# Editing a nanobody against the helix-turn-helix domain of BphR

The site on the GntR-type helix-turn-helix domain of BphR, a transcriptional regulator from Paraburkholderia xenovorans, posed a problem of mixed chemistry. Its helices placed nonpolar side chains beside charged and polar ones, and the adjoining strands offered backbone groups for hydrogen bonding. A binder had to cover the greasy parts without stranding polar groups away from water.

The target sequence was: RSLIEATFQRLRADIVEGRLAAGSRLAIEDLKSRYEVSGGTVREALSLLVANNLVQTQAQRGFHVTPM

The starting nanobody (VHH) sequence was: QVQLVESGGGSVQAGGSLRLSCAASGVTFGDYVMGWFRQAPGKQREFVAAILVSSGFAYYADSVKGRFTITRDNAKNTMYLQMDSLKPEDTAVYYCNAVKVSSSDYRPVYWGQGTQVTVSS

Structure prediction before any mutation:
């Protein structure tokens, strides 16, 4: 299982199970520490979740868990 | 200048197969997550599958796991969705999308026009 796959699944699970709250901001540095991965891996995982509508992004506002 | 064009839709009997294509232009293809969504009449658009183009890592909605396979061909800037064991419930307009992987906090989402898939029982 690749590092990106593992990180994506952990982040997705934390969102779906509510450990990362709907509407909350997802800071890159916090996610790097939480999952012990590089910023690049975090960005790849977040981009997969934007494509999945579990995460939203807006210019200069960063990433947020999609509100309920 | 990002353009996504879906093709390969059509009508098929239940149990059949179709292969959808999403040709991308105006992009460095390897910088993107590419995905498929679908929308049936009167329903919300739903996620189907996505692929991180750089690594080939793909993930799927539970409803299509084991039946659908997403792949990419970097030389052709094209993503594919192989749909096997099709069911009437898979009937929908299928849209591809693209999300750029970058160091910035801006991630525009680009969408194609959609292609119709109809599965008869």

All structures and outcomes here were computed, and none was checked by experiment. Residues are numbered sequentially along each chain, not by an antibody scheme.

In the starting model, the nanobody met the target's helices with V33 of CDR1, framework residues F37 and F47, L52, F57 and Y59 of CDR2, and V99 and V101 of CDR3. Further along CDR3, D105, Y106 and R107 reached the target's strands. Each candidate was made by editing the running best, initially this nanobody, and was compared with it.

## S102T

S102T in CDR3 was predicted to be tolerated, with no real change, and was not kept. Serine only grazed target R43, and threonine did the same, so the added methyl group apparently found little to cover. Nearby contacts slipped without evident cost, including the hydrogen bond from binder R107 to target S47.

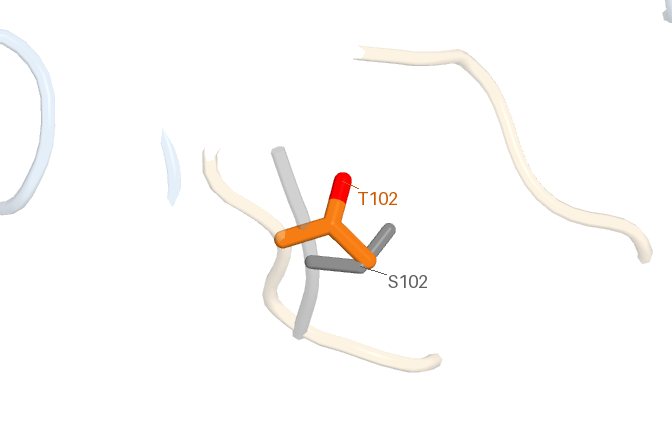
S102T is shown with the old side chain in gray and the new in orange; target residues, blue in close-ups, are too distant to appear here. In every panel, a dashed line is a polar contact in that particular model; the discussion ignores those that don't recur across predictions.

## Y106D

The CDR3 edit Y106D was also predicted to be tolerated, leaving the running best in place. Tyrosine had rested against target Q58 and A59. Aspartate kept the A59 contact and hydrogen-bonded to the backbone of target Q60, while binder R107 lost its interactions with target S47 and T57. The gains and losses may have roughly cancelled.

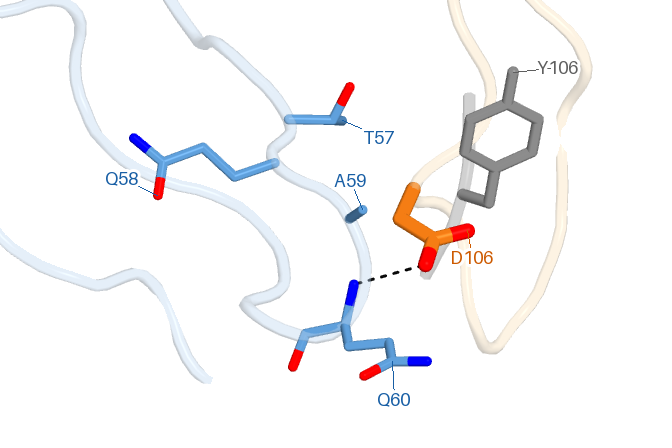
Y106D is shown beside target T57, Q58, A59 and Q60.

## L52P

L52P in CDR2 was predicted to be severely damaging. Leucine had lain against target I4 and E44, and with proline the model could not place the nanobody reliably. Proline has less reach, lacks a backbone NH and restricts the chain, so either lost packing or a distorted CDR2 could have been responsible.

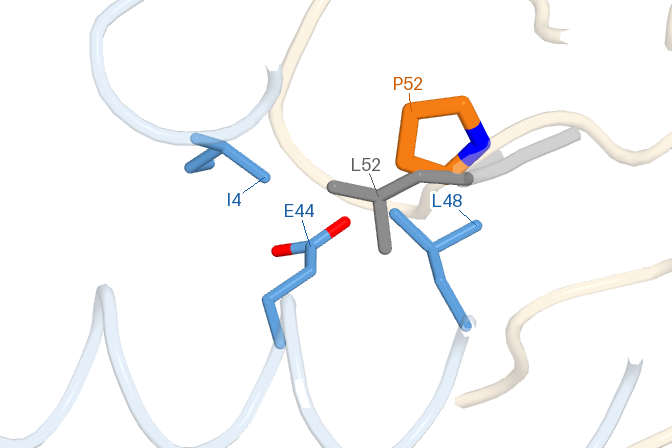
L52P is shown with target I4, E44 and L48.

## Y59K

The prediction for Y59K, also in CDR2, was strongly damaging. Tyrosine had covered target F8, L48 and N52 and hydrogen-bonded to the L48 backbone. The lysine candidate had no dependable binding geometry. A plausible cause was the cost of removing water from a charged group next to phenylalanine and leucine.

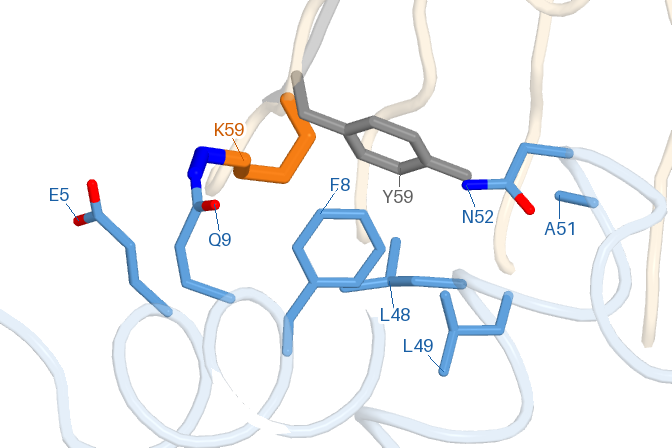
Y59K is shown among target residues including F8, L48 and N52.

## L52Y + Y59R + Y106L

Together, L52Y + Y59R + Y106L were predicted to be highly damaging. They enlarged the residue facing target I4 and E44, put a charge by target F8 and L48, and removed the ring beside target Q58 and A59. The resulting complex was too uncertain to interpret, and no edit could be singled out.

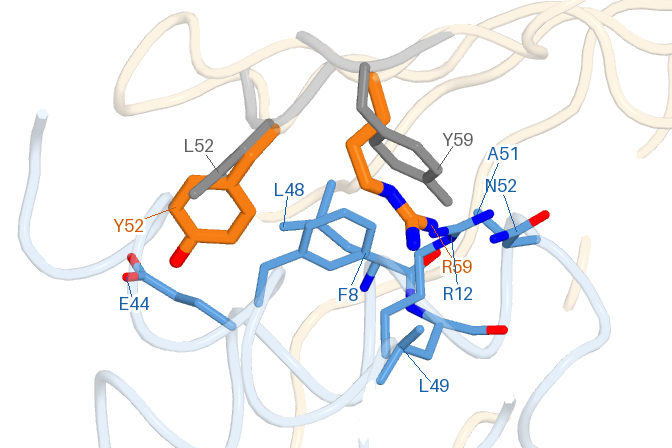
Y59R and L52Y are laid onto the earlier design's pose, near target F8, R12, E44, L48 and N52.

## F57V + V99H + V101Y

F57V + V99H + V101Y was predicted to do heavy damage. Binder F57 had spanned target E5, F8 and L48, while V99 sat against target S47, V50 and A51, and V101 against target E44. No trustworthy placement emerged. Shrinking the CDR2 ring may have left a gap, and enlarging the CDR3 valines may have crowded the helix.

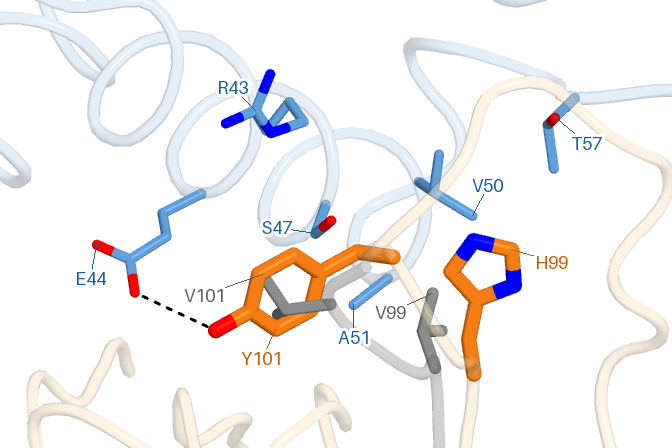
V99H and V101Y are shown with target R43, E44, S47, V50, A51 and T57.

## L52D + D105Y + Y106L

The candidate L52D + D105Y + Y106L was predicted to be severely damaging. Its new contacts could not be established, but aspartate at 52 would have brought a negative charge toward target E44. The CDR3 edits also altered the stretch that had met target T57, Q58, A59 and G62, so repulsion was only one possible explanation.

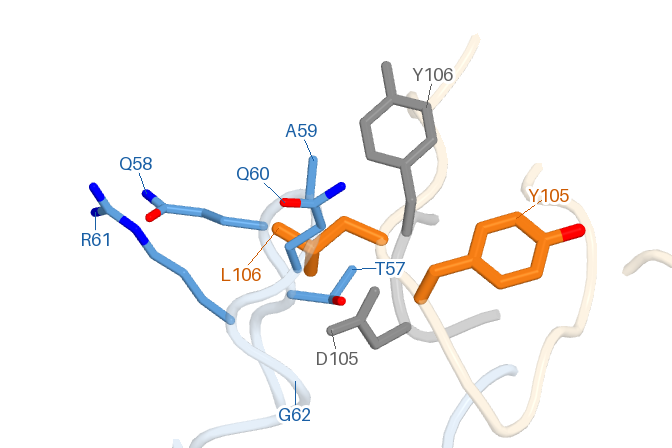
D105Y and Y106L are superimposed on the earlier design's pose, beside target T57 through G62.

## Y59R

On its own, Y59R was predicted to be strongly damaging. The tyrosine's contacts with target F8, L48 and N52 gave way to an unresolved interface. Arginine thus behaved like lysine, supporting the inference that this largely nonpolar patch disfavored a positive charge. This edit could also have sufficed to sink the earlier combination containing it.

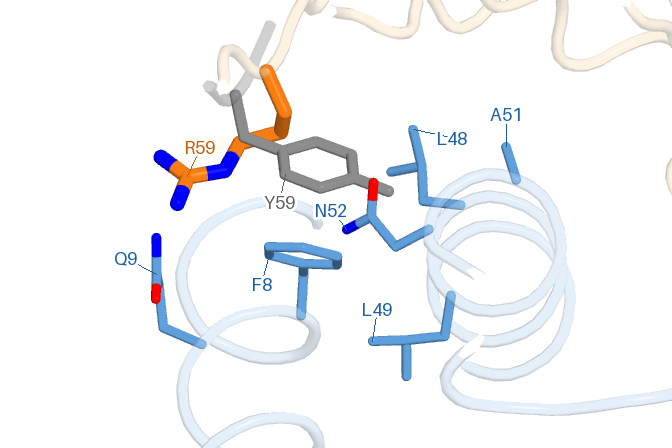
Y59R is shown with target F8, Q9, L48, L49, A51 and N52.

## D105S

D105S in CDR3 was predicted to be tolerated, but brought no gain and was dropped. Aspartate had contacted target G62 and hydrogen-bonded through its backbone to target T57, whereas serine made no lasting contact. Binder Y106 picked up T57, and binder R107 let go of target S47, T57 and F63. The lack of a penalty suggested that these contacts gave little net benefit.

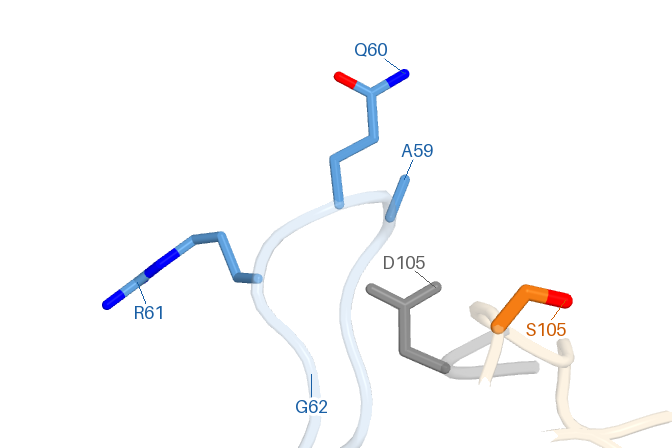
D105S is shown next to target A59, Q60, R61 and G62.

## Y59M + S102E + D105Y

Y59M + S102E + D105Y was predicted to be damaging, though less drastically than the earlier losses. It removed the ring and hydroxyl facing target L48, added an acid near target R43, and put a bulky ring near target G62. The model settled on no reliable arrangement, so the contacts did not reveal which edit mattered.

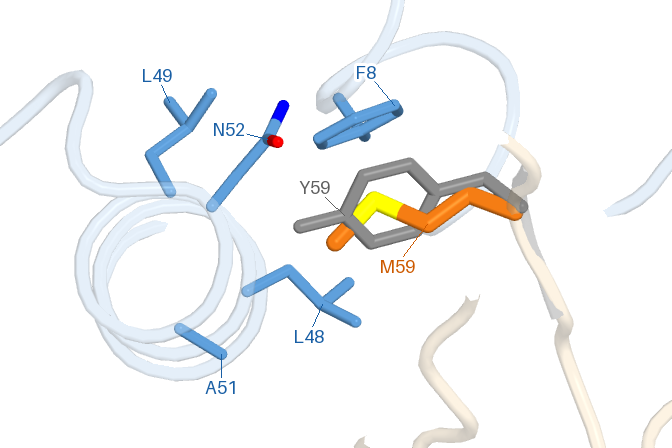
Y59M is shown with target F8, L48, L49, A51 and N52.

## S54A + S55Y + V109L

For S54A + S55Y + V109L, the predicted effect was very damaging. Binder S54 and S55 in CDR2 and V109 in CDR3 had only brushed target E44, I4 and V50, respectively, and the edited nanobody could not be placed with confidence. Such light contacts did not explain the loss, although extra bulk or an altered loop shape might have.

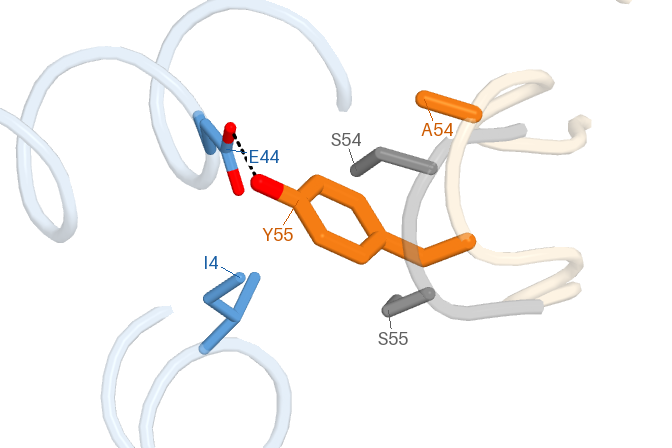
S55Y and S54A are shown near target I4 and E44.

## R107M

R107M in CDR3 was predicted to be strongly advantageous and became the running best. Arginine had hydrogen-bonded to target S47 and contacted T57 and F63, but it held its positive charge close to target R43. Methionine instead nestled against R43, S47 and F63, with its backbone hydrogen-bonded to T57. Binder V101 gained contact with target S47 and binder Y106 with T57, while binder L52 lost target I4.

The likely explanation was relief of repulsion together with better packing. An arginine on a target offers a hydrocarbon stem as well as a charge, and a flexible, neutral side chain can lie along it where another arginine would be pushed away.

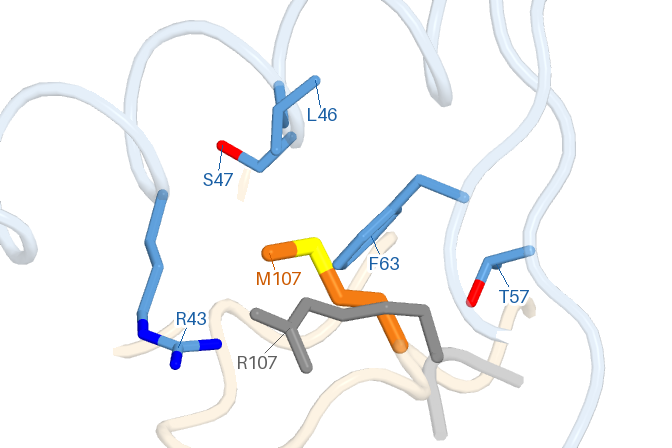
R107M is shown among target R43, L46, S47, T57 and F63.

## S55T + S104N + Y106K

On the new running best, S55T + S104N + Y106K was predicted to be severely damaging. Lysine kept none of the tyrosine's steady contacts with target T57, Q58 and A59. Binder residue 104 lost its backbone hydrogen bond to target R43, and residue 55 its faint contact with target I4. Binder M107 gained target L46 but lost its bond to T57, and binder L52 left target E44. Both loops seemed to have loosened, with no single edit identifiable as the cause.

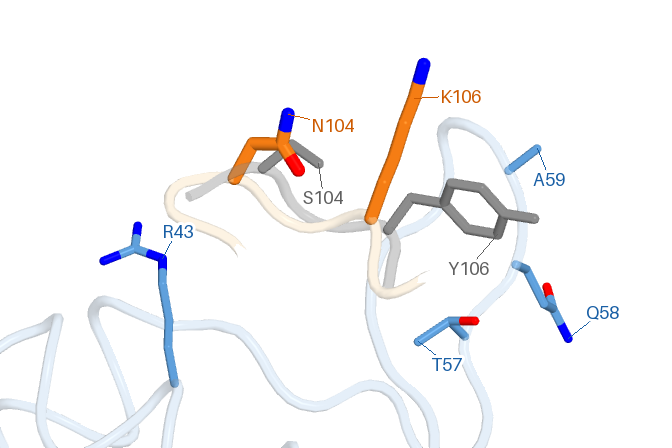
Y106K and S104N are shown with target R43, T57, Q58 and A59.

## Y59M + S102Q + S103Q

Y59M + S102Q + S103Q was predicted to be tolerated, about level with the running best, and was not carried forward. Methionine still covered target F8, L48 and N52, without the tyrosine's hydrogen bonds. The glutamines met target R43 much as the serines had, although binder D105 lost its backbone bond to target T57. Nonpolar coverage therefore appeared sufficient at 59 here, and the earlier loss involving Y59M may have reflected its companion edits or the R107 background.

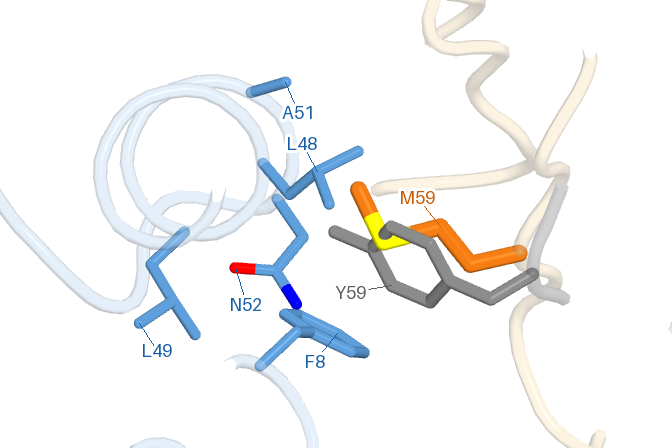
Y59M is shown facing target residues including F8, L48 and N52.

## V33L + D105H + Y106K

Severe damage was predicted for V33L + D105H + Y106K. Binder V33 in CDR1 had fitted against target S47, L48 and A51, where leucine may have been too large, but there was no credible complex in which to check. Y106K again removed the ring beside target T57, Q58 and A59. Its presence in two heavily damaged candidates made it suspect, though it was never tested alone.

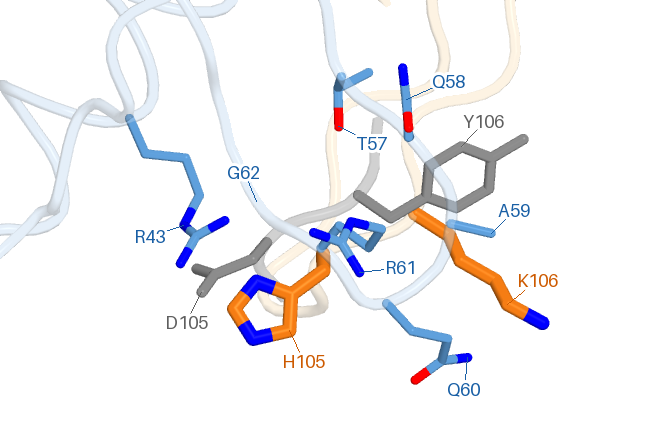
D105H and Y106K are shown with target R43 and T57 through G62.

## Y59V + N97M + S104E

Y59V + N97M + S104E was predicted to be advantageous, and all three edits joined R107M in the running best. Valine retained only target F8 from the tyrosine's contacts. At the base of CDR3, methionine made firm contact with target A51, which asparagine had merely skimmed. E104 lost the serine's backbone bond to target R43 and lay lightly against R43 and F63.

Elsewhere, binder L52 gained target L48 and binder V101 gained R43, while binder V33 lost A51 and binder D105 lost its bond to target T57. Added nonpolar packing and an acid near R43 could both have helped, but the credit belonged to the set.

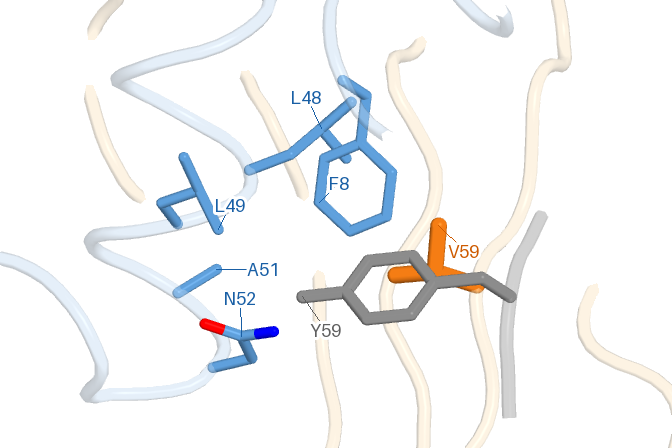
Y59V is shown with target F8, L48, L49, A51 and N52.

## V59F + V99E + V101N

The combination V59F + V99E + V101N was predicted to be highly damaging. Binder V99 had covered target S47, V50 and A51, and V101 had covered target R43, E44 and S47. The new contacts were indeterminate. Burying polar groups against that helix seemed a likelier problem than restoring a ring near target F8, although the edits were not separated.

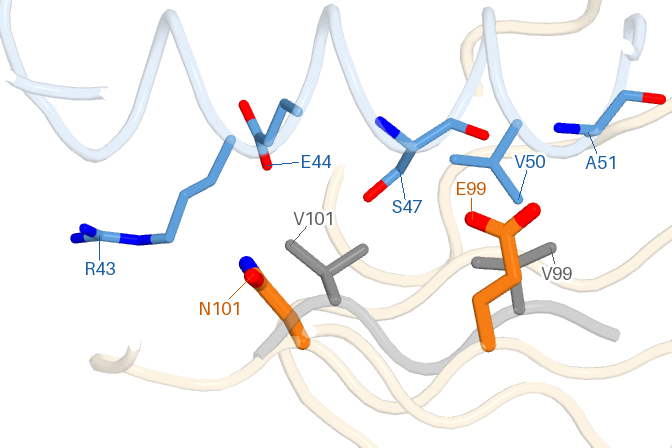
V99E and V101N are shown against target R43, E44, S47, V50 and A51.

## I51Q

I51Q in CDR2 was predicted to be tolerated, with essentially no effect, and was not adopted. Isoleucine and glutamine each made only glancing contact with target L48, suggesting that this side chain contributed little to the interface.

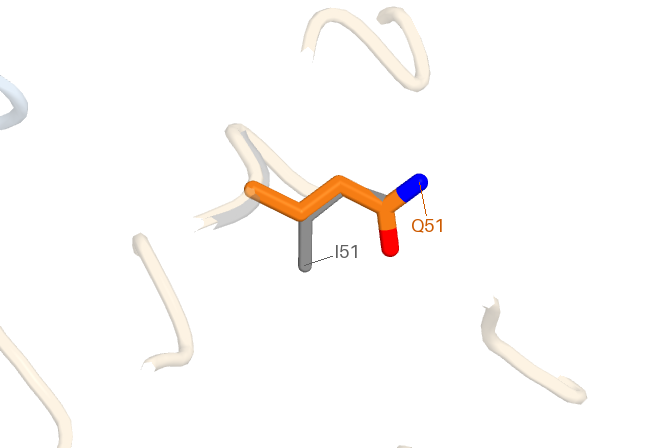
I51Q is shown with no target residue near enough to be drawn.

## V99T

V99T in CDR3 was predicted to be strongly damaging. Valine had fitted against target S47, V50 and A51, whereas threonine scarcely reached S47, and the hydrogen bond from binder S54 to target E44 also disappeared. Threonine has nearly the shape of valine, with a hydroxyl replacing a methyl group, so this result pointed to a need for nonpolar surface at 99.

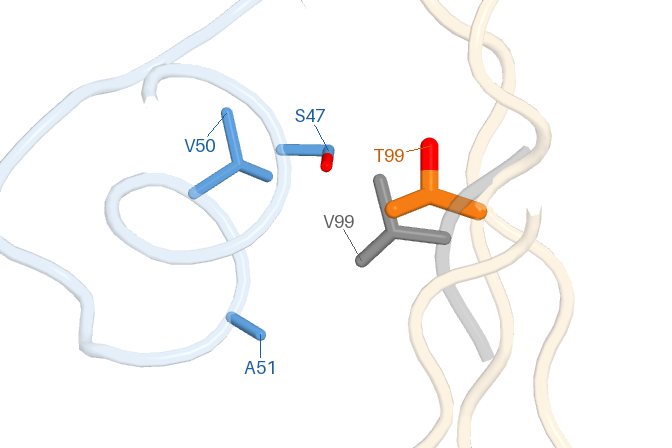
V99T is shown beside target S47, V50 and A51.

## The final design: Y59V + N97M + S104E + R107M

The best design overall carried these four edits. It was predicted to be far better than the start, and its interface was modelled with confidence.

Its sequence was: QVQLVESGGGSVQAGGSLRLSCAASGVTFGDYVMGWFRQAPGKQREFVAAILVSSGFAVYADSVKGRFTITRDNAKNTMYLQMDSLKPEDTAVYYCMAVKVSSEDYMPVYWGQGTQVTVSS

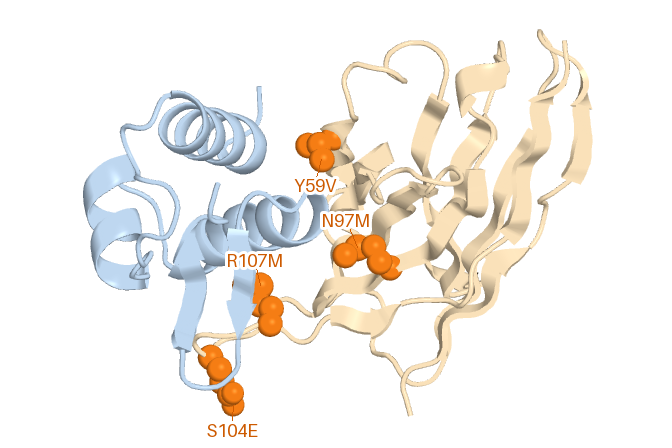
The whole final complex is shown with the target in pale blue, the binder in pale orange and the side chains that differ from the start as orange spheres.

## What the predictions favored

The predictions favored a nonpolar binder face over the target's helices. Binder V33, M97, V99 and V101 covered the stretch from target R43 to A51, framework F37 and F47 met target A51 and N52, and L52 and F57 extended the cover over target E44, L48 and F8. The clearest requirement was a compact, nonpolar residue at 99. Position 59 accepted tyrosine or, alongside other edits, methionine or valine, so its hydrogen bonds appeared dispensable.

Beside target R43 and F63, the predictions preferred neutral, flexible methionine to arginine at 107, the only gain traced to a single edit. The neighboring CDR3 residues hydrogen-bonded to the target through their backbone, which may explain why several side chains from 102 to 106 could be exchanged.

The clearest things to avoid were positive charge at binder positions 59 and 107, polarity at 99 and proline at 52. Lysine at 106, a smaller residue at 57 and extra bulk at 33, 55 or 101 were weaker warnings, because they appeared only in combinations.